Mutating a nanobody against phosphomevalonate dehydratase

The starting design was a nanobody modelled against a largely helical face of phosphomevalonate dehydratase from Candidatus Lokiarchaeota. Structures and outcomes alike came from computation, with nothing measured at the bench.

Target, possibly a single domain: MNVLKSQRRGLKLTKILKGRSLSNGIVEGEAIVTKQPFSISAAFTFALIQKSKKCKVADRTHELYKKDVKDKILIFPYPIGTTTLGFVLLETIVRKMGPKAIVCEKGEPLMSSGAVAAEIFFDLKFPIIDQIDFSELEKIENNTIVKVNGDEGYIEIL

Starting design: EVQLVESGGGQVETGGSLRLSCQASGSTSLIFAMAWFRQRPGKEREFVATIELDSGAKTYGSSVKGRFTISRDNAKSTVYLQMNSLKPEDTAVYYCYALRLLSESWGQGTQVTVSS

Backbone model:
């Protein structure tokens, strides 16, 4: 590596936000950031029923309505919904049709149970990180490439 | 497993109404969505309507939006499809569908025939 590459790497302004890991895995992807609490069940159930090639948010009350979140890093303040949110998340992971990671300020045990079940029963990892102040998360611009390290509990803005 | 039984099909004139029912039985506690599909003569099965059973969130196929209403009675493990302003193009076998954790179930279907 030449001197210029070392200097750029040494001066690279990567920001690491540490939180709590709720589910293992390491992925990179484009961030989709929303200030609205997110209902996994309302957003993804229709795509599951349609066996869609895209994961368009079907929750008509959400600002992400009709946005495709497949293979994205989904970032929101906290999940809302009901006991089915873990089932729906597990289904999207197993069918490989949803986002590839979730990062939030306040996680939910049922959400993490879906991702953990995917790892235990299907050998599929879906990192989830919580306990990062949303005031920091909302500074991430949409489509920014981020690395989510669920094994170590951080997100890196690249 | 889950068994689904449709009822309420039949013959009706154009402009008329029908109400379909689908009752779920068996291992229903893990069902998180129910839906209606239909198969028109010579066509592939197509989506009609769905309801997410916990939140009540609903989605409709474009050809039936505004004319059909899906609803639920969770205590009876039953969903309904109210079909108004029926057209001959709505003639089909209507199938109930349930999505439960890691599985899906289909009903036997009920015939709806809309005469001109």

Residues are numbered sequentially along each chain, without an antibody scheme. The binder's CDR1 and CDR3 placed Leu30, Phe32 and Leu101 around target Phe87, while framework Phe37 and Phe47 covered target Ile49. CDR2 hydrogen-bonded to target Thr82 and Thr84, and binder Glu104 formed a salt bridge with target Lys51.

Trial 1. Leu102→Ile altered a CDR3 residue that lay against target Phe122 and hydrogen-bonded through its backbone to target Glu91. Predicted affinity fell sharply, and the binder could not be placed reliably. Branching next to the backbone may have strained the loop.

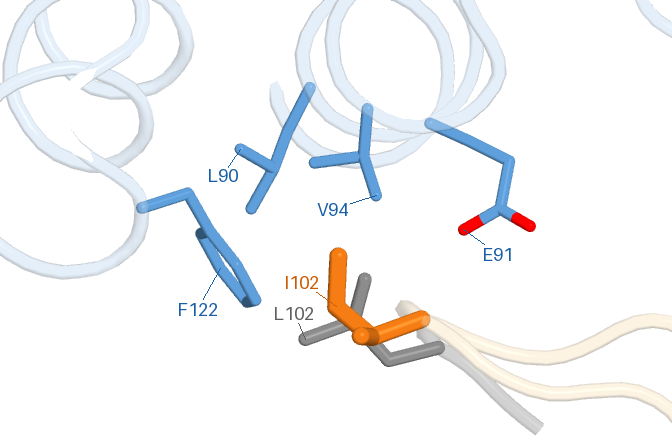
Leu102→Ile with target Leu90, Glu91, Val94 and Phe122, showing the old side chain in gray, the new in orange and the target's residues in blue. Throughout, dashed lines are the polar contacts of just the one model drawn; the text follows the consensus of the predictions, so the two can differ.

Trial 2. Leu30→Glu and Leu101→Gln replaced two leucines touching target Phe87, the second also reaching Leu90. The variant came out far behind the start in the prediction, with no dependable binding mode. Polar groups probably suited this greasy patch poorly, though either mutation could have been responsible.

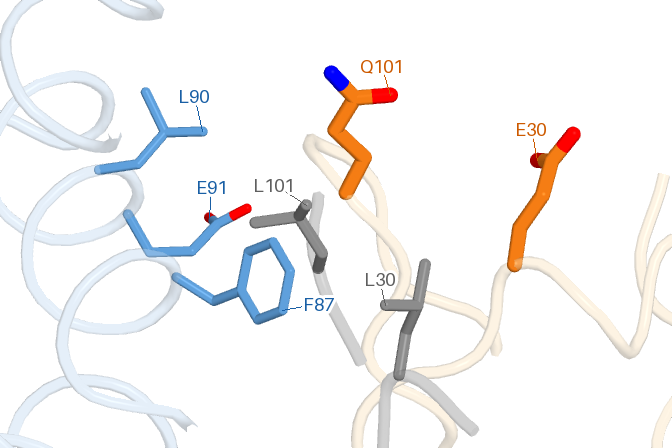
Leu101→Gln and Leu30→Glu with target Phe87, Leu90 and Glu91.

Trial 3. Glu52→Gln, Thr59→Leu and Leu101→Phe came together. In CDR2, Glu52 had touched target Ser41 and Thr45 and hydrogen-bonded to Thr84, while Thr59 had met target Phe46. Binder Leu101 had rested on target Phe87 and Leu90. The combination scored far below the start. Its placement was uncertain, leaving no contacts to explain the loss.

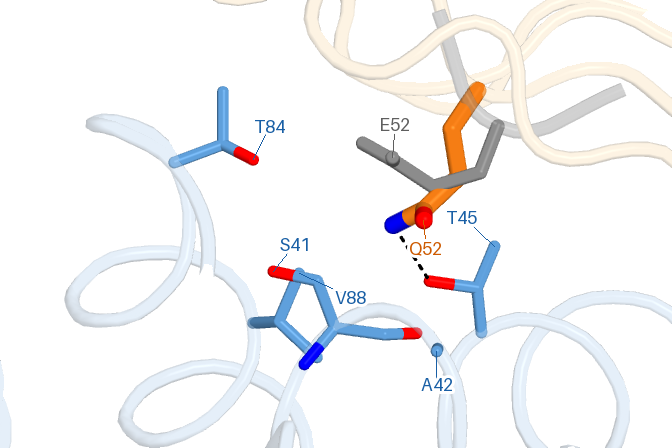
Glu52→Gln with target Ser41, Ala42, Thr45, Thr84 and Val88.

Trial 4. Leu30→Ile reshaped a CDR1 contact with target Phe87. Predicted affinity was essentially unchanged, and the start remained the working design. Ile30 kept no consistent hold on the target, suggesting that this contact was dispensable.

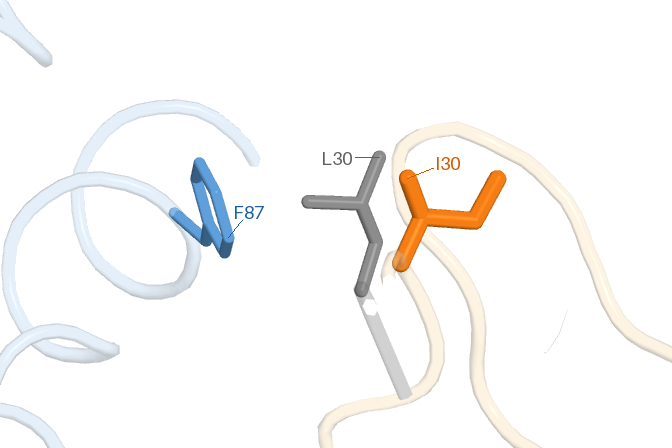
Leu30→Ile with target Phe87.

Trial 5. Leu30→Glu was paired with Leu101→Met, again changing the leucines over target Phe87 and Leu90. The pair was predicted to bind much more weakly and found no well-defined position. Since methionine preserved hydrophobicity, suspicion fell on Glu30, shared with trial 2, but position 101 might equally have needed leucine's shape.

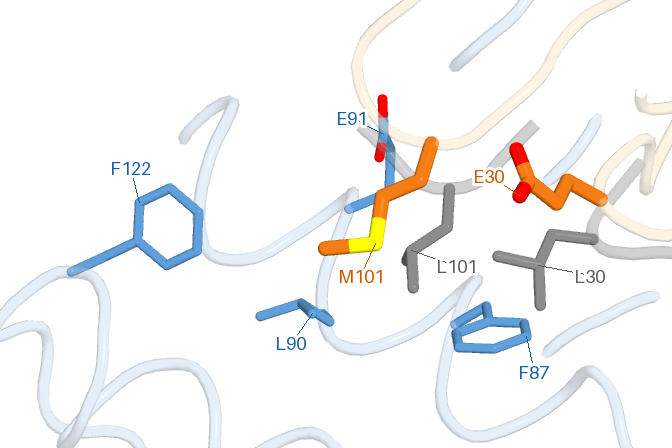
Leu101→Met and Leu30→Glu with target Phe87, Leu90, Glu91 and Phe122.

Trial 6. Glu52→Gln, Leu101→Tyr and Leu102→Ile changed residues that had met target Thr84, Phe87 and Phe122, respectively. This variant scored far below the start and lacked a trustworthy pose. Ile102 had been enough for such a loss alone, so the other two could not be judged.

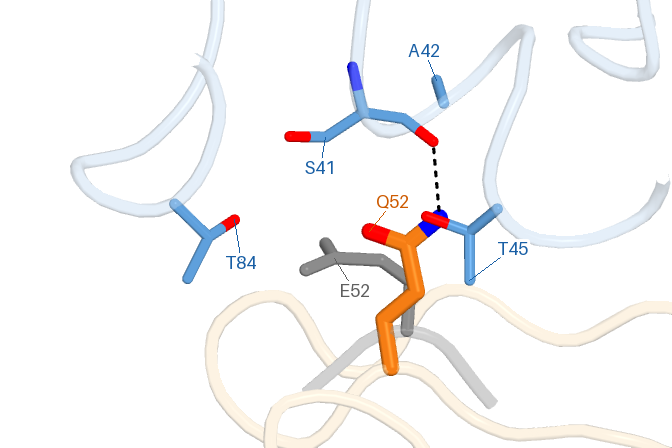
Glu52→Gln with target Ser41, Ala42, Thr45 and Thr84.

Trial 7. Ala33→Gly removed a CDR1 methyl group that grazed target Thr45 and Ile49, and Ala57→Val enlarged a CDR2 residue resting on target Ala42. Predicted affinity increased greatly, making this the working design. Val57 reached target Asp59, Gly33 still made only glancing contact, and binder Thr50 shifted from target Ile49 to Phe46. Less bulk at one site and more at the other may have seated the binder better, but neither was tested alone.

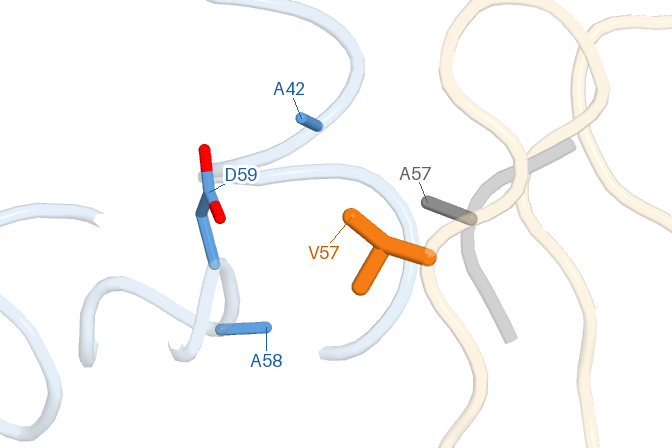
Ala57→Val with target Ala42, Ala58 and Asp59.

Trial 8. Ser29→Lys changed a CDR1 residue with no regular partner, while Asp54→His replaced a CDR2 residue hydrogen-bonded to the side chain and backbone of target Thr82. The pair came out far behind the working design in the prediction. Lys29 remained unengaged, and His54 lay against target Thr84 without either bond. Losing those bonds was the likelier cause.

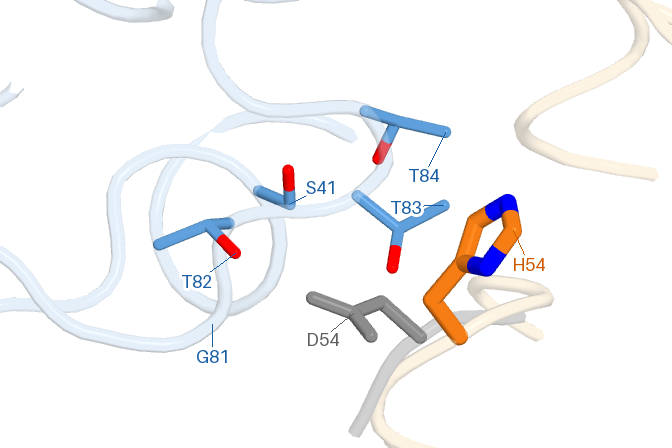
Asp54→His with target Ser41, Gly81, Thr82, Thr83 and Thr84.

Trial 9. Glu52→Asp shortened the acid lying against target Ser41, Ala42 and Thr45. It was predicted to bind more tightly and was kept. Asp52 hydrogen-bonded to Ser41 and Thr45, probably because the shorter chain held its carboxylate at a better distance from their hydroxyls. Binder Asp54 also gained a bond to Ser41, while binder Ala35 and Ser55 picked up target Ile49 and Ala42, respectively.

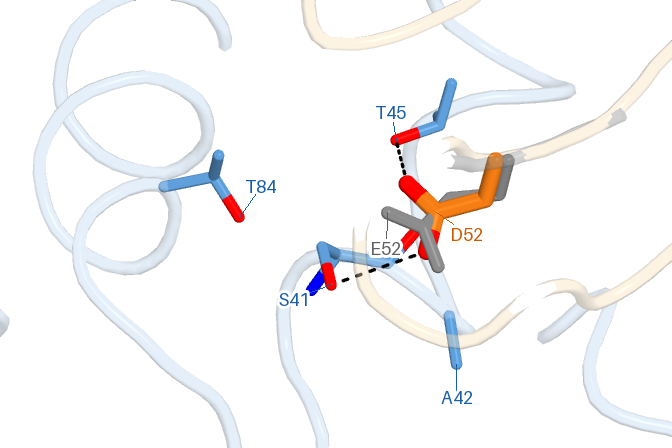
Glu52→Asp with target Ser41, Ala42, Thr45 and Thr84.

Trial 10. Met34→Arg put a charge at a CDR1 position that only brushed target Ile49. It scored about level with the working design and was not retained. Arginine was just as peripheral, presumably pointing away from the interface.

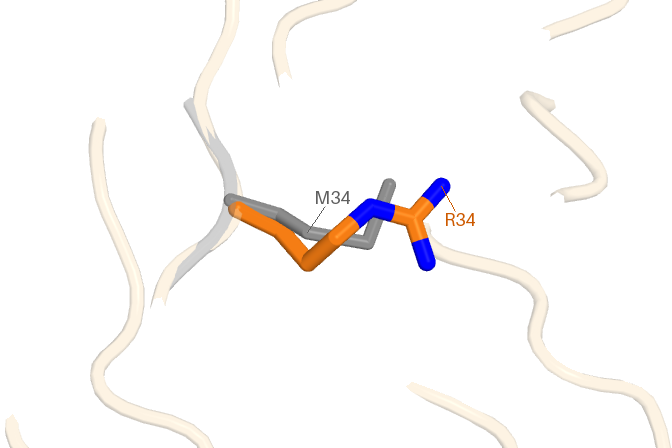
Met34→Arg, with no target residue near enough to draw.

Trial 11. Leu99→Lys replaced a CDR3 residue nestled against target Leu48 and Ile49. The variant came out ahead in the prediction and became the working design. Lys99 still touched Ile49 and added a salt bridge to target Glu91, which apparently outweighed the nearby positive charge of target Arg95. Elsewhere, binder Thr50 regained target Ile49 and binder Phe32 lost target Phe87.

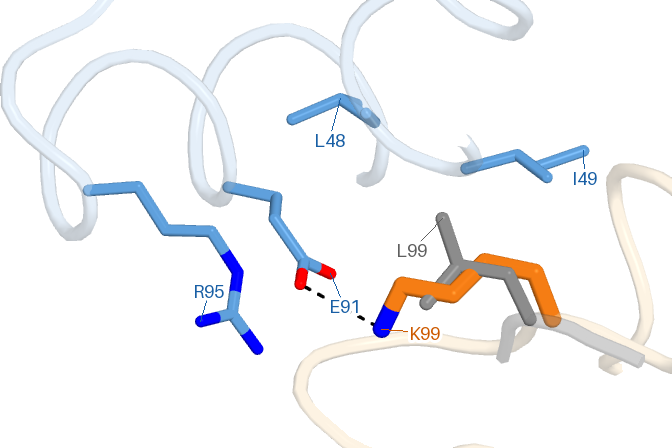
Leu99→Lys with target Leu48, Ile49, Glu91 and Arg95.

Trial 12. Asp54→Gln, Val57→Arg and Arg100→Asn were combined. Asp54 had hydrogen-bonded to target Ser41 and Thr82, Val57 had touched target Ala42 and Asp59, and Arg100 had skimmed target Glu91. Predicted affinity decreased steeply. Arg57 bonded to the target backbone at Ala42 and Ala58, but Gln54 merely leaned on target Thr84, Asn100 stayed marginal, and CDR1 lost packing. The missing Asp54 bonds offered a plausible explanation, as in trial 8, though not an isolated one.

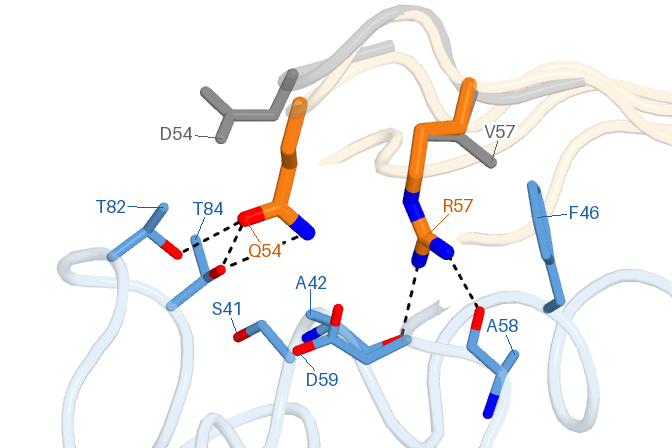
Val57→Arg and Asp54→Gln, the old binder superposed on the new pose, with target Ser41, Ala42, Phe46, Ala58, Asp59, Thr82 and Thr84.

Trial 13. Leu30→Met offered target Phe87 a more flexible neighbour. The prediction hardly moved, so the working design kept leucine. Methionine made the same contact, consistent with a position tolerant of similar hydrophobic side chains.

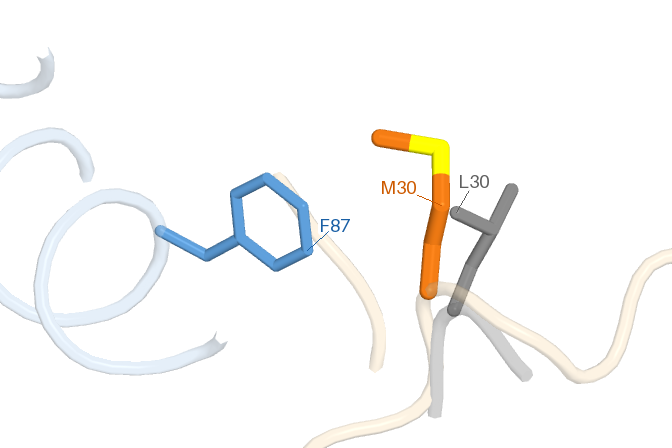
Leu30→Met with target Phe87.

Trial 14. Leu30→Met, beside target Phe87, returned with Ile31→Met and Lys58→Thr, at positions lacking persistent target contacts. The set scored above the working design, and all three were carried forward. Met30 kept Phe87, Met31 and Thr58 just reached target Thr84 and Arg60, respectively, and binder Asp54 lost its bond to target Ser41. These contacts explained little. Met30 alone had been neutral, so the gain probably involved the others, perhaps by removing a positive charge near Arg60.

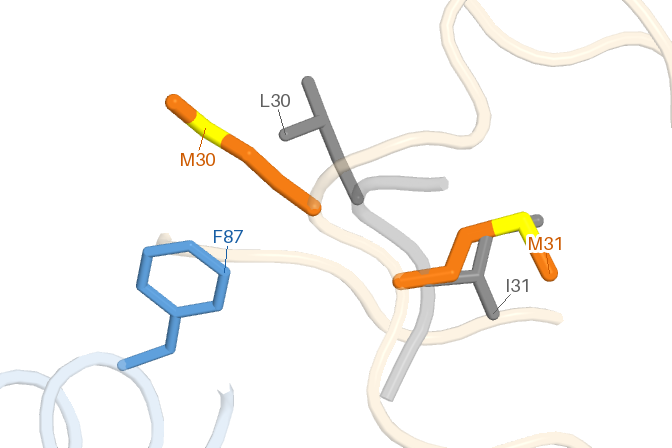
Leu30→Met and Ile31→Met with target Phe87.

Trial 15. Asp52→Tyr put an aromatic ring in place of the acid bonded to target Ser41 and Thr45. The variant was predicted to bind far more weakly. Tyr52 lay against target Ala42, Thr45 and Phe46 without those bonds, and binder Thr50 and Ser55 lost their packing. The ring probably crowded CDR2 away from the helix.

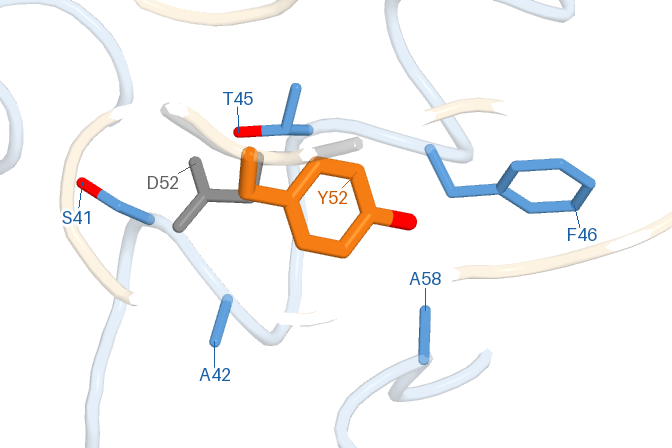
Asp52→Tyr with target Ser41, Ala42, Thr45, Phe46 and Ala58.

Trial 16. Phe32→Leu shrank the CDR1 residue spanning target Thr45, Leu48, Thr84 and Val88. Predicted affinity decreased, and phenylalanine stayed. Leu32 touched target Thr84, Phe87 and Val88 but no longer Thr45 or Leu48, suggesting that the ring's value lay in bridging both helical segments.

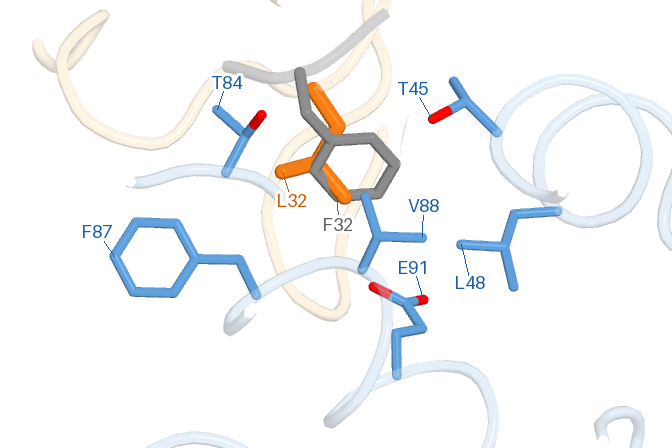
Phe32→Leu with target Thr45, Leu48, Thr84, Phe87, Val88 and Glu91.

Trial 17. Gly33→Glu added a charged side chain where the binder passed close to target Thr45 and Ile49. It scored far below the working design, and no reliable complex emerged. There was probably too little room for glutamate and nothing to offset its charge.

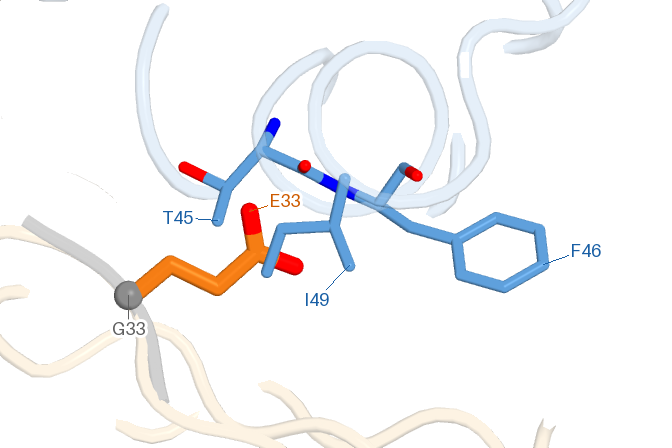
Gly33→Glu, superposed on the earlier design's pose, with target Thr45, Phe46 and Ile49.

The best design came from trial 14 and carried Leu30→Met, Ile31→Met, Ala33→Gly, Glu52→Asp, Ala57→Val, Lys58→Thr and Leu99→Lys. Its interface was confidently modelled, and it was predicted to bind far more tightly than the start.

Final design: EVQLVESGGGQVETGGSLRLSCQASGSTSMMFGMAWFRQRPGKEREFVATIDLDSGVTTYGSSVKGRFTISRDNAKSTVYLQMNSLKPEDTAVYYCYAKRLLSESWGQGTQVTVSS

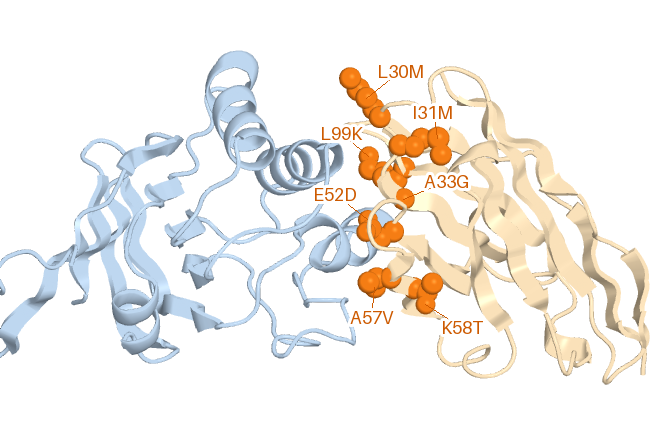
The final complex, with the target pale blue, the binder pale orange and side chains that differ from the start as orange spheres.

The predictions favored a hydrophobic core with closely fitted polar contacts around it. An aromatic ring at binder position 32 bridged the target's helical segments, binder Phe37, Phe47, Thr50 and Tyr97 covered target Phe46 and Ile49, and leucines at 101 and 102 met target Phe87, Leu90 and Phe122. Binder position 30 accepted leucine, isoleucine or methionine. Short acids at 52 and 54 suited target Ser41, Thr45 and Thr82, and lysine at 99 paired with target Glu91. Gly33 with Val57, and Met31 with Thr58 alongside Met30, were favored as groups. The predictions argued against a bulky ring at 52, glutamate at 33, leucine at 32 and isoleucine at 102. Less certainly, because those mutations never came alone, they also argued against an acid at 30 and against replacing Asp54 or Leu101.